# Substitutions in a nanobody directed at a DUF1330 protein

An arginine projecting from a target loop marked the site, where the nanobody's CDR2 met both its side chain and its backbone. The target was a DUF1330 domain-containing protein from Chloroflexota, possibly a single domain of it. All structures and effects on binding were computed, not measured.

Target sequence: MEIFSLLFRHELDYTMSKYHYPKGDKGLSTYMIGEVNVNEPEKYKNYITEVPKISAKFGAKYLVRGGDITIHEGSWKPRRVVVIEFPNRKAAMDFYNGSEYAPWKKIRGKYTDSKIIFVDGV

Starting nanobody: QVQLVESGGGLVQAGGSLRLSCAASGIIIRLYSMAWYRQDPGKQRALVARIYNDGSTNYDDSVKGRFTISRDNAKNTVHLQMNSLKPEDTAVYYCNAVRQRTLDEYWGQGTQVTVSS

Structure prediction before any mutation:
């Protein structure tokens, strides 16, 4: 076994044990659904670049990330929608309330008008 | 490639009007926040007006009530109607597009607006 291969495996094992988020009961994921209306896009770019790197540590998978929106009916007129799948509610809450996200949560509050919910899937 | 081409600039007397146009190619502006910026010699570009993908707008205080930004998603164009022009409105005006998904920016080459007293 090469030294590089062993060192790489050890670093991977440490990282995996720190951020271990199995699926919840009955395999239910938790979805973070956000309306994120960006008011100052030139000042928000680092958020959309960096936050996915943080959320990935908690098992996050982006399903919708500012894709095209068709307003089909009703009075809801979002500019940007984000949907993030987490393996369970603990993973979602550890990300959202965690110290790694906290400074970015402030940046989102400053440069966007946003509404965020967490919803269990099927 | 993405191109933003401004037109409608020129020389106008104070109190007059101009209509700037920005024709976009290589993008579908419906997916973008569009804006007009101005640049004075030796200064950084400053926001004049922005129109978001949902149609809402934001204006610099100095132009509120005089300038109107609009978008025509079908024609892939953005306009700035500039009324009651003043000598201090003299600047190079730039079209700006920011992609909603990535927030990547694109800029036009600019069009000169000169308002004589």
């Amino acid at each position: 076994m090469e030294i590089f291969s062993l060192l790489f495996r050890h670093e991977l094992d440490y990282t995996m044990s720190k951020y271990h988020y199995p699926k919840g009961d009955k395999g239910l994921s938790t979805y973070m659904i956000g309306e994120v209306n960006v008011n100052e896009p030139e000042k928000y770019k680092n958020y959309i670049t960096e936050v996915p790197k943080i959320s990935a540590k908690f098992g996050a998978k982006y399903l919708v990330r500012g894709g095209d929106i068709t307003i089909h009916e009703g009075s809801w007129k979002p500019r940007r929608v984000v949907v993030i799948e987490f393996p369970n509610r603990k993973a979602a809450m550890d990300f959202y309330n965690g110290s790694e996200y906290a400074p970015w949560k402030k940046i989102r509050g400053k440069y966007t008008d946003s509404k965020i919910i967490f919803v269990d899937g099927v | 490639q993405v191109q933003l081409v401004e037109s409608g600039g020129g020389l106008v007397q104070a109190g007059g009007s101009l209509r700037l146009s920005c024709a976009a190619s290589g993008i579908i502006i419906r997916l973008y926040s569009m804006a007009w910026y101005r640049q004075d010699p030796g200064k950084q570009r400053a926001l004049v007006a922005r129109i978001y993908n949902d149609g809402s707008t934001n204006y610099d205080d100095s132009v509120k009530g005089r300038f109107t930004i609009s978008r025509d998603n079908a024609k892939n164009t953005v306009h700035l109607q500039m009324n009651s022009l003043k000598p201090e409105d003299t600047a190079v005006y730039y079209c700006n597009a920011v992609r909603q998904r990535t927030l990547d920016e694109y800029w036009g080459q600019g069009t000169q607006v000169t308002v004589s007293s």

Numbering ran sequentially along each chain, without an antibody scheme. That arginine, target R79, initially contacted binder Y52, N53, D54 and S56. CDR1 met target D68, while CDR3 reached target G66, R80 and the helix spanning P41 to I48. Each mutant was compared with the parent sequence, the best design at that point.

## L31F, R101S and T102D

Versus the starting sequence, this mutant was predicted to be the stronger binder, and it became the parent. In CDR1, F31 packed against target D68 as leucine had. In CDR3, S101 stopped packing on target G66 but kept the backbone hydrogen bond to R80, which requires no long side chain. D102 only grazed target I48. These contacts did not explain the gain.

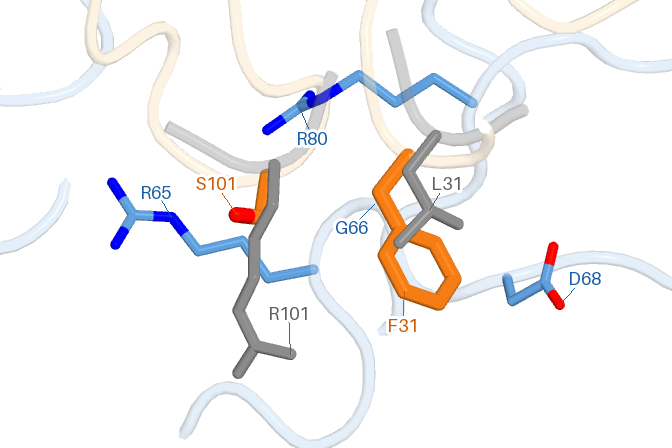
R101S and L31F near target R65, G66, D68 and R80, with old side chains gray, new ones orange and target residues blue. Only one of the repeated predictions is pictured each time, with dashes for its possible hydrogen bonds; the text goes by what most predictions agree on, which may be fewer bonds.

## R50N, S101G and L103R

The predicted affinity of this mutant trailed the parent's by far, and no reliable pose emerged. R50N in CDR2 removed the charge paired with target E42, while S101G probably loosened CDR3. L103R put a charge where leucine had packed against target P41, Y44, K45 and I48, a plausibly costly exchange.

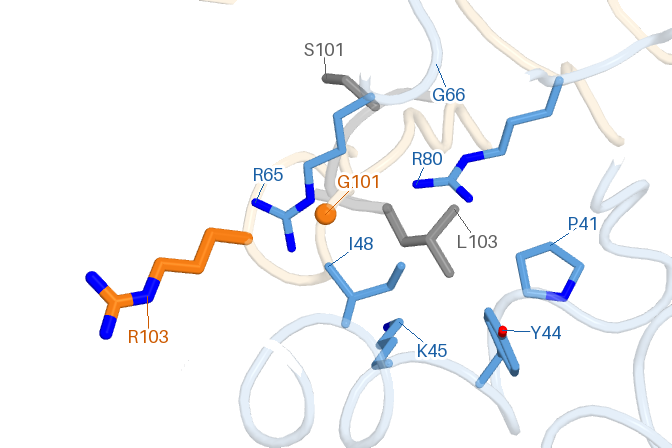
L103R and S101G laid onto the parent's pose, near target P41, Y44, I48 and G66.

## D104G

With D104G, predicted binding appeared enhanced, and the substitution was carried forward. This CDR3 aspartate had already lost its initial salt bridge to target K45, and glycine made no steady contact either. Binder S101 gained a backbone hydrogen bond with target G66 and binder S56 bonded to target R79, while binder R30 lost its salt bridge to target D68. Glycine may have let the loop settle more comfortably.

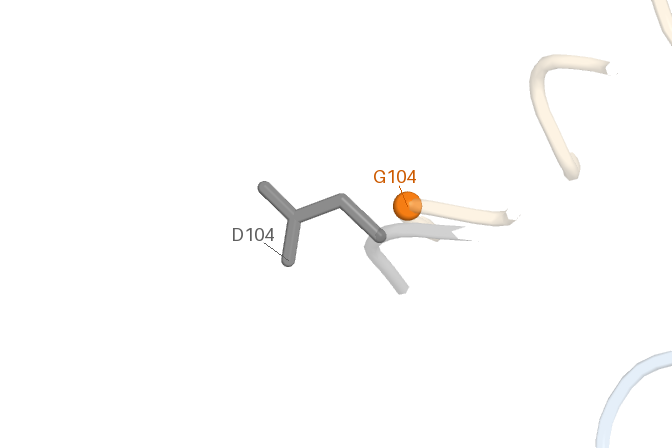
D104G, with no target residue close enough to be drawn.

## Y52F, N58K and V98I

Of the parent sequence and this mutant, the better predicted binder was the parent. In CDR2, F52 still packed on target N39 and R79 but lacked the hydroxyl to bond with the N39 backbone, which binder K58 now reached instead. I98 in CDR3 extended its packing from target P41 to E42. Losing the hydroxyl was one plausible cost.

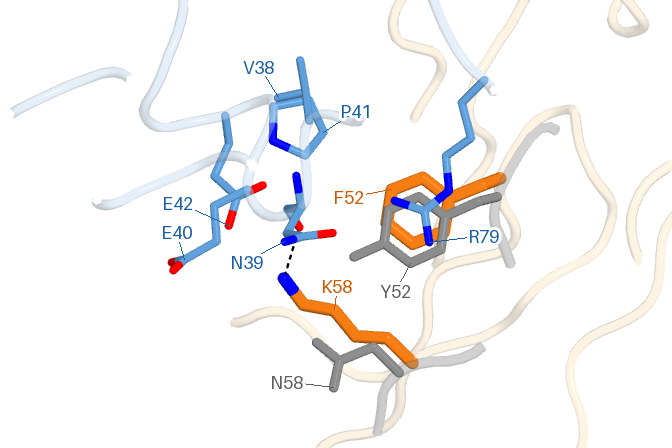
Y52F and N58K near target N39, E40 and R79.

## Y52T, Q100R and D102N

Versus the parent, this mutant was probably a far weaker binder, and its placement was uncertain. T52 was likely too short to span target N39 and R79 as tyrosine had. In CDR3, R100 brought positive charge near target R80, while N102 removed a negative charge from the same basic neighborhood.

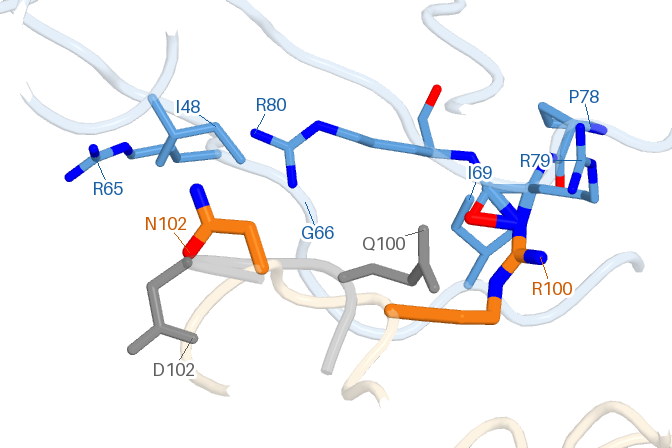
Q100R and D102N near target R65, R79 and R80.

## N53D, D102E and L103P

The computed affinity of this mutant fell far below the parent's, with no dependable pose. D53 lacked the amide donor that had bonded to the target R79 backbone, and E102 lengthened a peripheral side chain. Proline at 103 probably constrained CDR3 and sacrificed leucine's packing on target V38, P41, Y44 and I48.

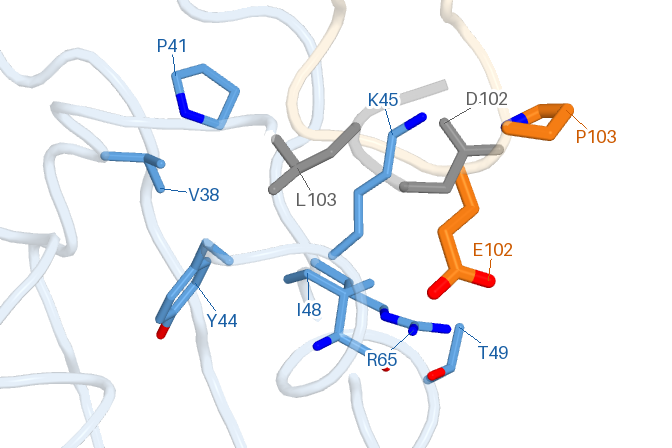
L103P and D102E laid onto the parent's pose, near target V38, P41, Y44 and I48.

## F31I, S33P and S101E

With these substitutions, predicted binding appeared diminished. In CDR1, I31 still packed on target D68, and position 33 remained without steady contact. E101 kept the backbone bond to target R80 but lost that to G66. A restored salt bridge from binder R30 to target D68 evidently did not compensate.

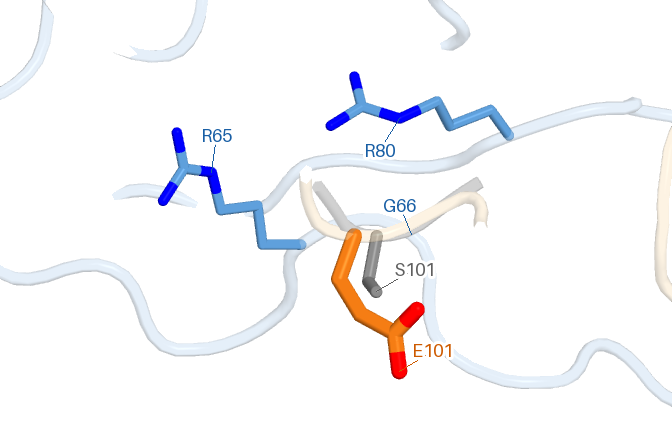
S101E near target R65, G66 and R80.

## Y52E, D54E and S101D

Between this mutant and the parent, the predictions favored the parent by a wide margin, and the mutant could not be placed reliably. E52 removed the ring lying against target N39 and R79, and E54 lengthened the salt-bridge partner of R79. D101 added charge beside target G66. Extra acidity apparently could not replace a close fit.

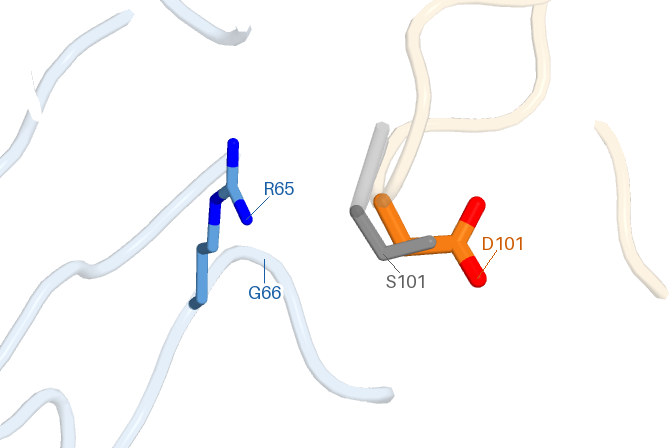
S101D near target R65 and G66.

## S101I

Versus the parent, S101I was predicted to be a far weaker binder. The backbone bond to target R80 survived, but that to G66 disappeared. Because arginine had earlier been accommodated here, branching close to the backbone seemed a likelier problem than size alone.

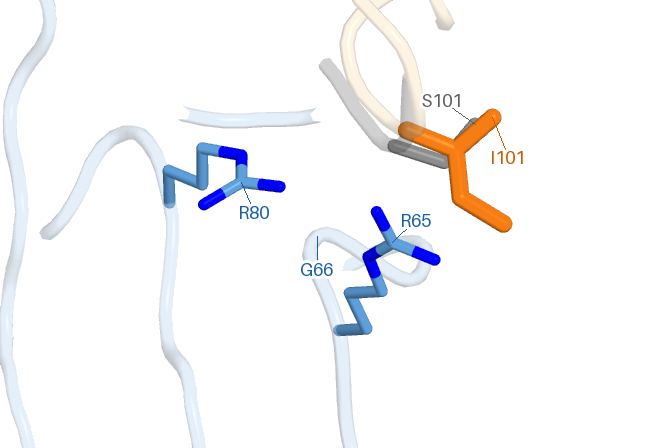
S101I near target R65, G66 and R80.

## S33L, N58K and E105S

The predicted affinity of this mutant exceeded the parent's, and it became the new parent sequence. Two positions without steady contacts acquired them: L33 in CDR1 packed on the nonpolar ring of target P41, and K58 in CDR2 formed a salt bridge with target E40. S105 in CDR3 gave up a salt bridge to target K45.

Nearby, binder Q100 gained packing on target R80 and a bond to the R79 backbone, while the binder S101 backbone bonded to target R65 instead of G66. The new contacts plausibly outweighed the losses, although no substitution was tested alone.

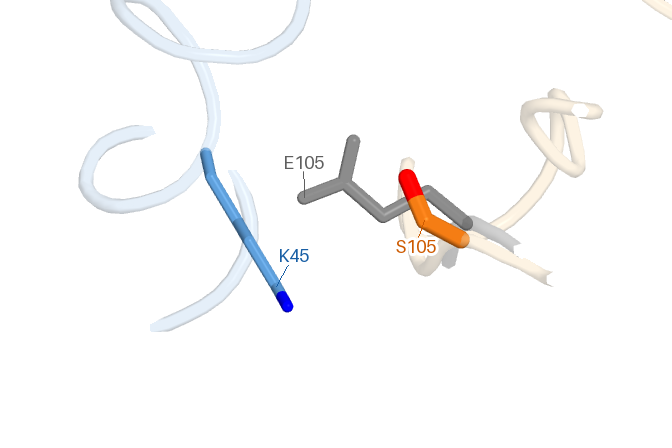
E105S near target K45.

## N53V, D102Y and L103F

With these substitutions, modelled binding appeared greatly diminished. V53 packed on target R79 but could not hydrogen bond to its backbone, and Y102 merely brushed target I48. F103 exchanged contact with target Y44 for R80, while binder V98 lost target P41. The aromatic ring may have fitted the helix less well than leucine.

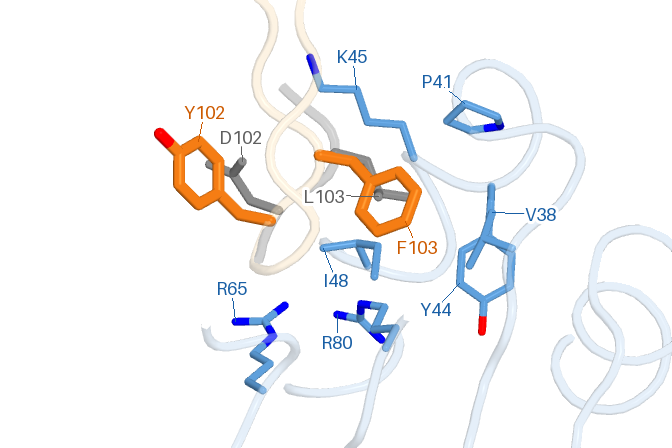
L103F and D102Y near target P41, Y44, I48 and R80.

## L33R, S101T and D102E

Of this mutant and the parent, the parent was by far the better predicted binder; the mutant's pose was unresolved. R33 introduced charge where leucine had covered target P41, and E102 lengthened a marginal contact. T101, like isoleucine, branched near the backbone and may have disturbed the bond to target R65.

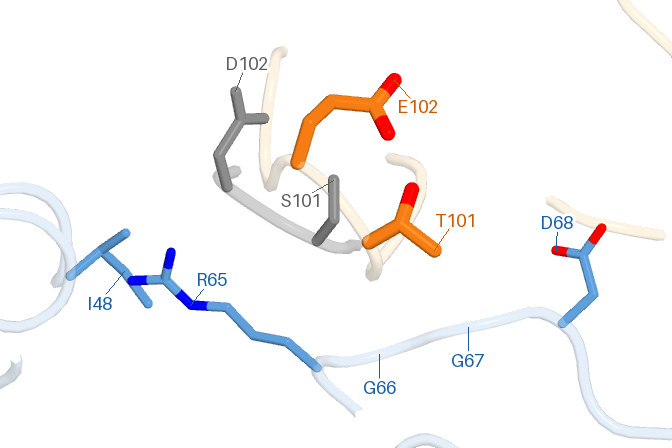
S101T and D102E near target I48, R65 and G66.

## T57A

Versus the parent, T57A was predicted to bind about equally well and was not retained. Neither side chain at this CDR2 position steadily touched the target. Binder L103 lost contact with target V38 at no apparent cost.

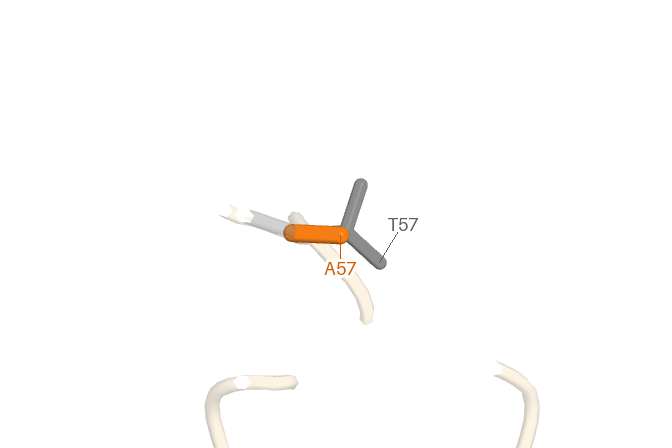
T57A, with no target residue near enough to be shown.

## F31Y, N53L and V98A

The expected affinity of this mutant lagged far behind the parent's, and no convincing pose was found. Y31 added a hydroxyl near target D68. L53 could not supply the side-chain bond to the target R79 backbone, and A98 offered less nonpolar surface to target P41; either might have contributed.

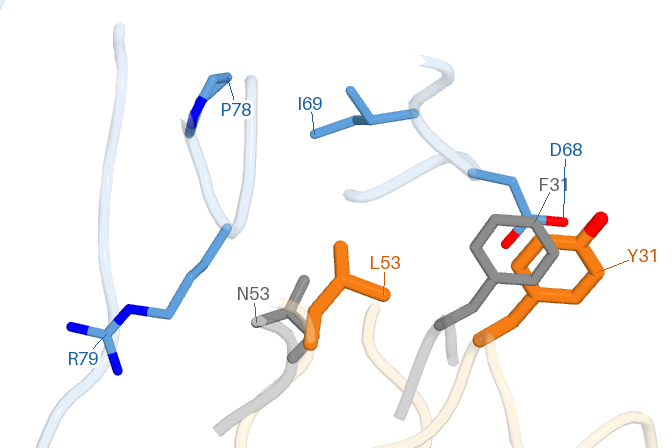
F31Y and N53L near target D68 and R79.

## N53D, V98W and D102W

With these substitutions, computed binding appeared sharply reduced. D53 traded its bond to the target R79 backbone for a salt bridge. W98 packed on target V38 and P41, while W102 grazed G66 and R80. The pose shifted, perhaps to accommodate the tryptophans, pulling binder F31 off target D68 and ending the packing of binder Y52 and D54 on target R79.

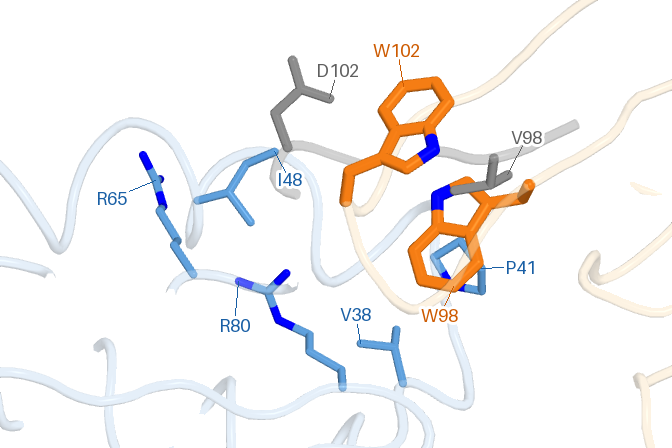
V98W and D102W near target V38, P41, R65 and R80.

## V98I

Of the parent and V98I, neither was the clearly better predicted binder, and valine was kept. Isoleucine preserved the packing on target P41, and binder Y37 gained a hydrogen bond to target E42. This tolerance suggested that V98I alone had not caused the earlier decline alongside Y52F and N58K.

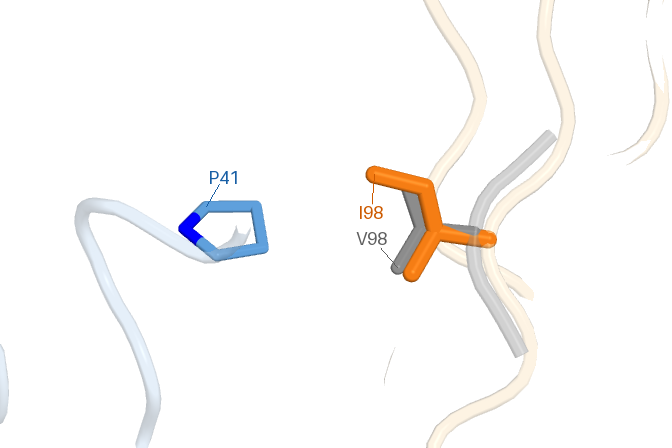
V98I beside target P41.

## F31H, L33Y and Y52L

Versus the parent, this mutant was probably a much weaker binder. H31 added a hydrogen bond to target D68, and Y33 still packed on target P41. However, L52 left target N39 and R79 for P41, binder N53 lost its hold on target R79, and binder K58 approached the like-charged target K43. Tyrosine at 52 may therefore have helped position CDR2.

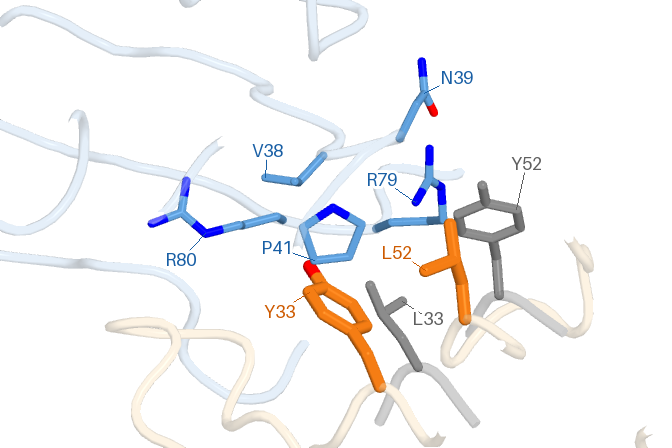
Y52L and L33Y near target N39, P41 and R79.

## F31Y, Q100E and L103P

The predicted affinity of this mutant fell well short of the parent's. Y31 still packed on target D68. E100 formed a salt bridge with target R79, but binder D54 lost its own, and binder N53 lost its bond to the R79 backbone. P103 left the patch around target P41 for T49. The new ion pair apparently displaced an existing one.

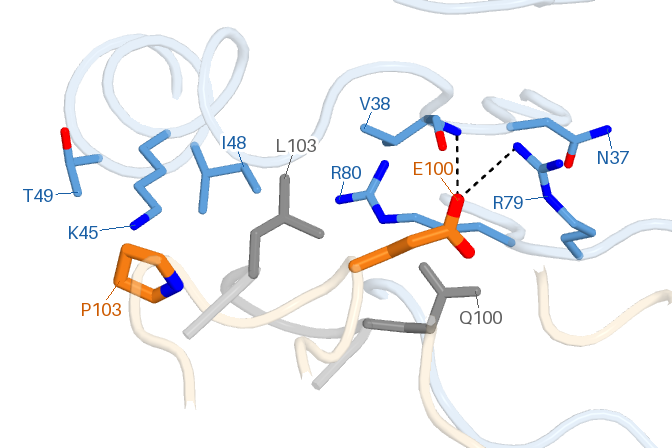
Q100E and L103P near target V38, I48, T49 and R79.

## Final design and preferences of the site

The best design carried L31F, S33L, N58K, R101S, T102D, D104G and E105S. It had a confidently modelled interface and was predicted to bind far better than the starting nanobody.

Final sequence: QVQLVESGGGLVQAGGSLRLSCAASGIIIRFYLMAWYRQDPGKQRALVARIYNDGSTKYDDSVKGRFTISRDNAKNTVHLQMNSLKPEDTAVYYCNAVRQSDLGSYWGQGTQVTVSS

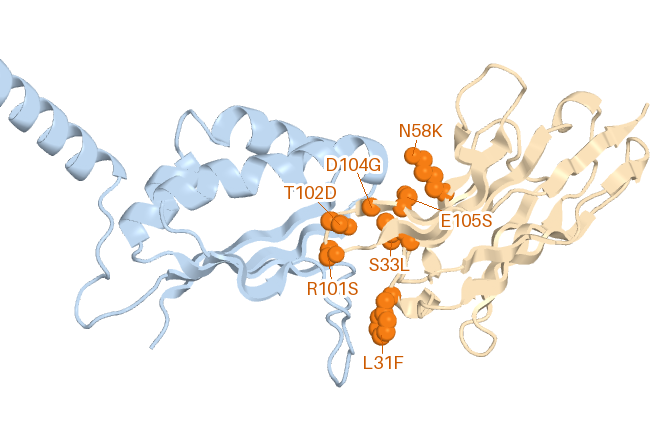
The final complex, with the target pale blue, the binder pale orange and the side chains that differ from the start as orange spheres.

Around target R79, the predictions favored binder Y52 for its ring and its bond to the target N39 backbone, N53 and Q100 as neutral hydrogen-bond donors, and D54 as the charge partner. Around target P41, they favored medium aliphatic side chains: leucine at binder 33, valine or isoleucine at 98, and leucine at 103, which also covered target V38, Y44 and I48. Binder R50 and K58 complemented target E42 and E40, while F31 rested on target D68. In CDR3, serine at 101 and glycine at 104 were preferred, probably for their effects on loop shape.

The predictions disfavored branching near the backbone at binder 101. They also disfavored mutants that replaced Y52 or N53, put charge or proline at 103, or crowded CDR3 with aromatic rings, although these substitutions were tested only in combination. Additional salt bridges brought no predicted benefit when the established contacts with target R79 were lost.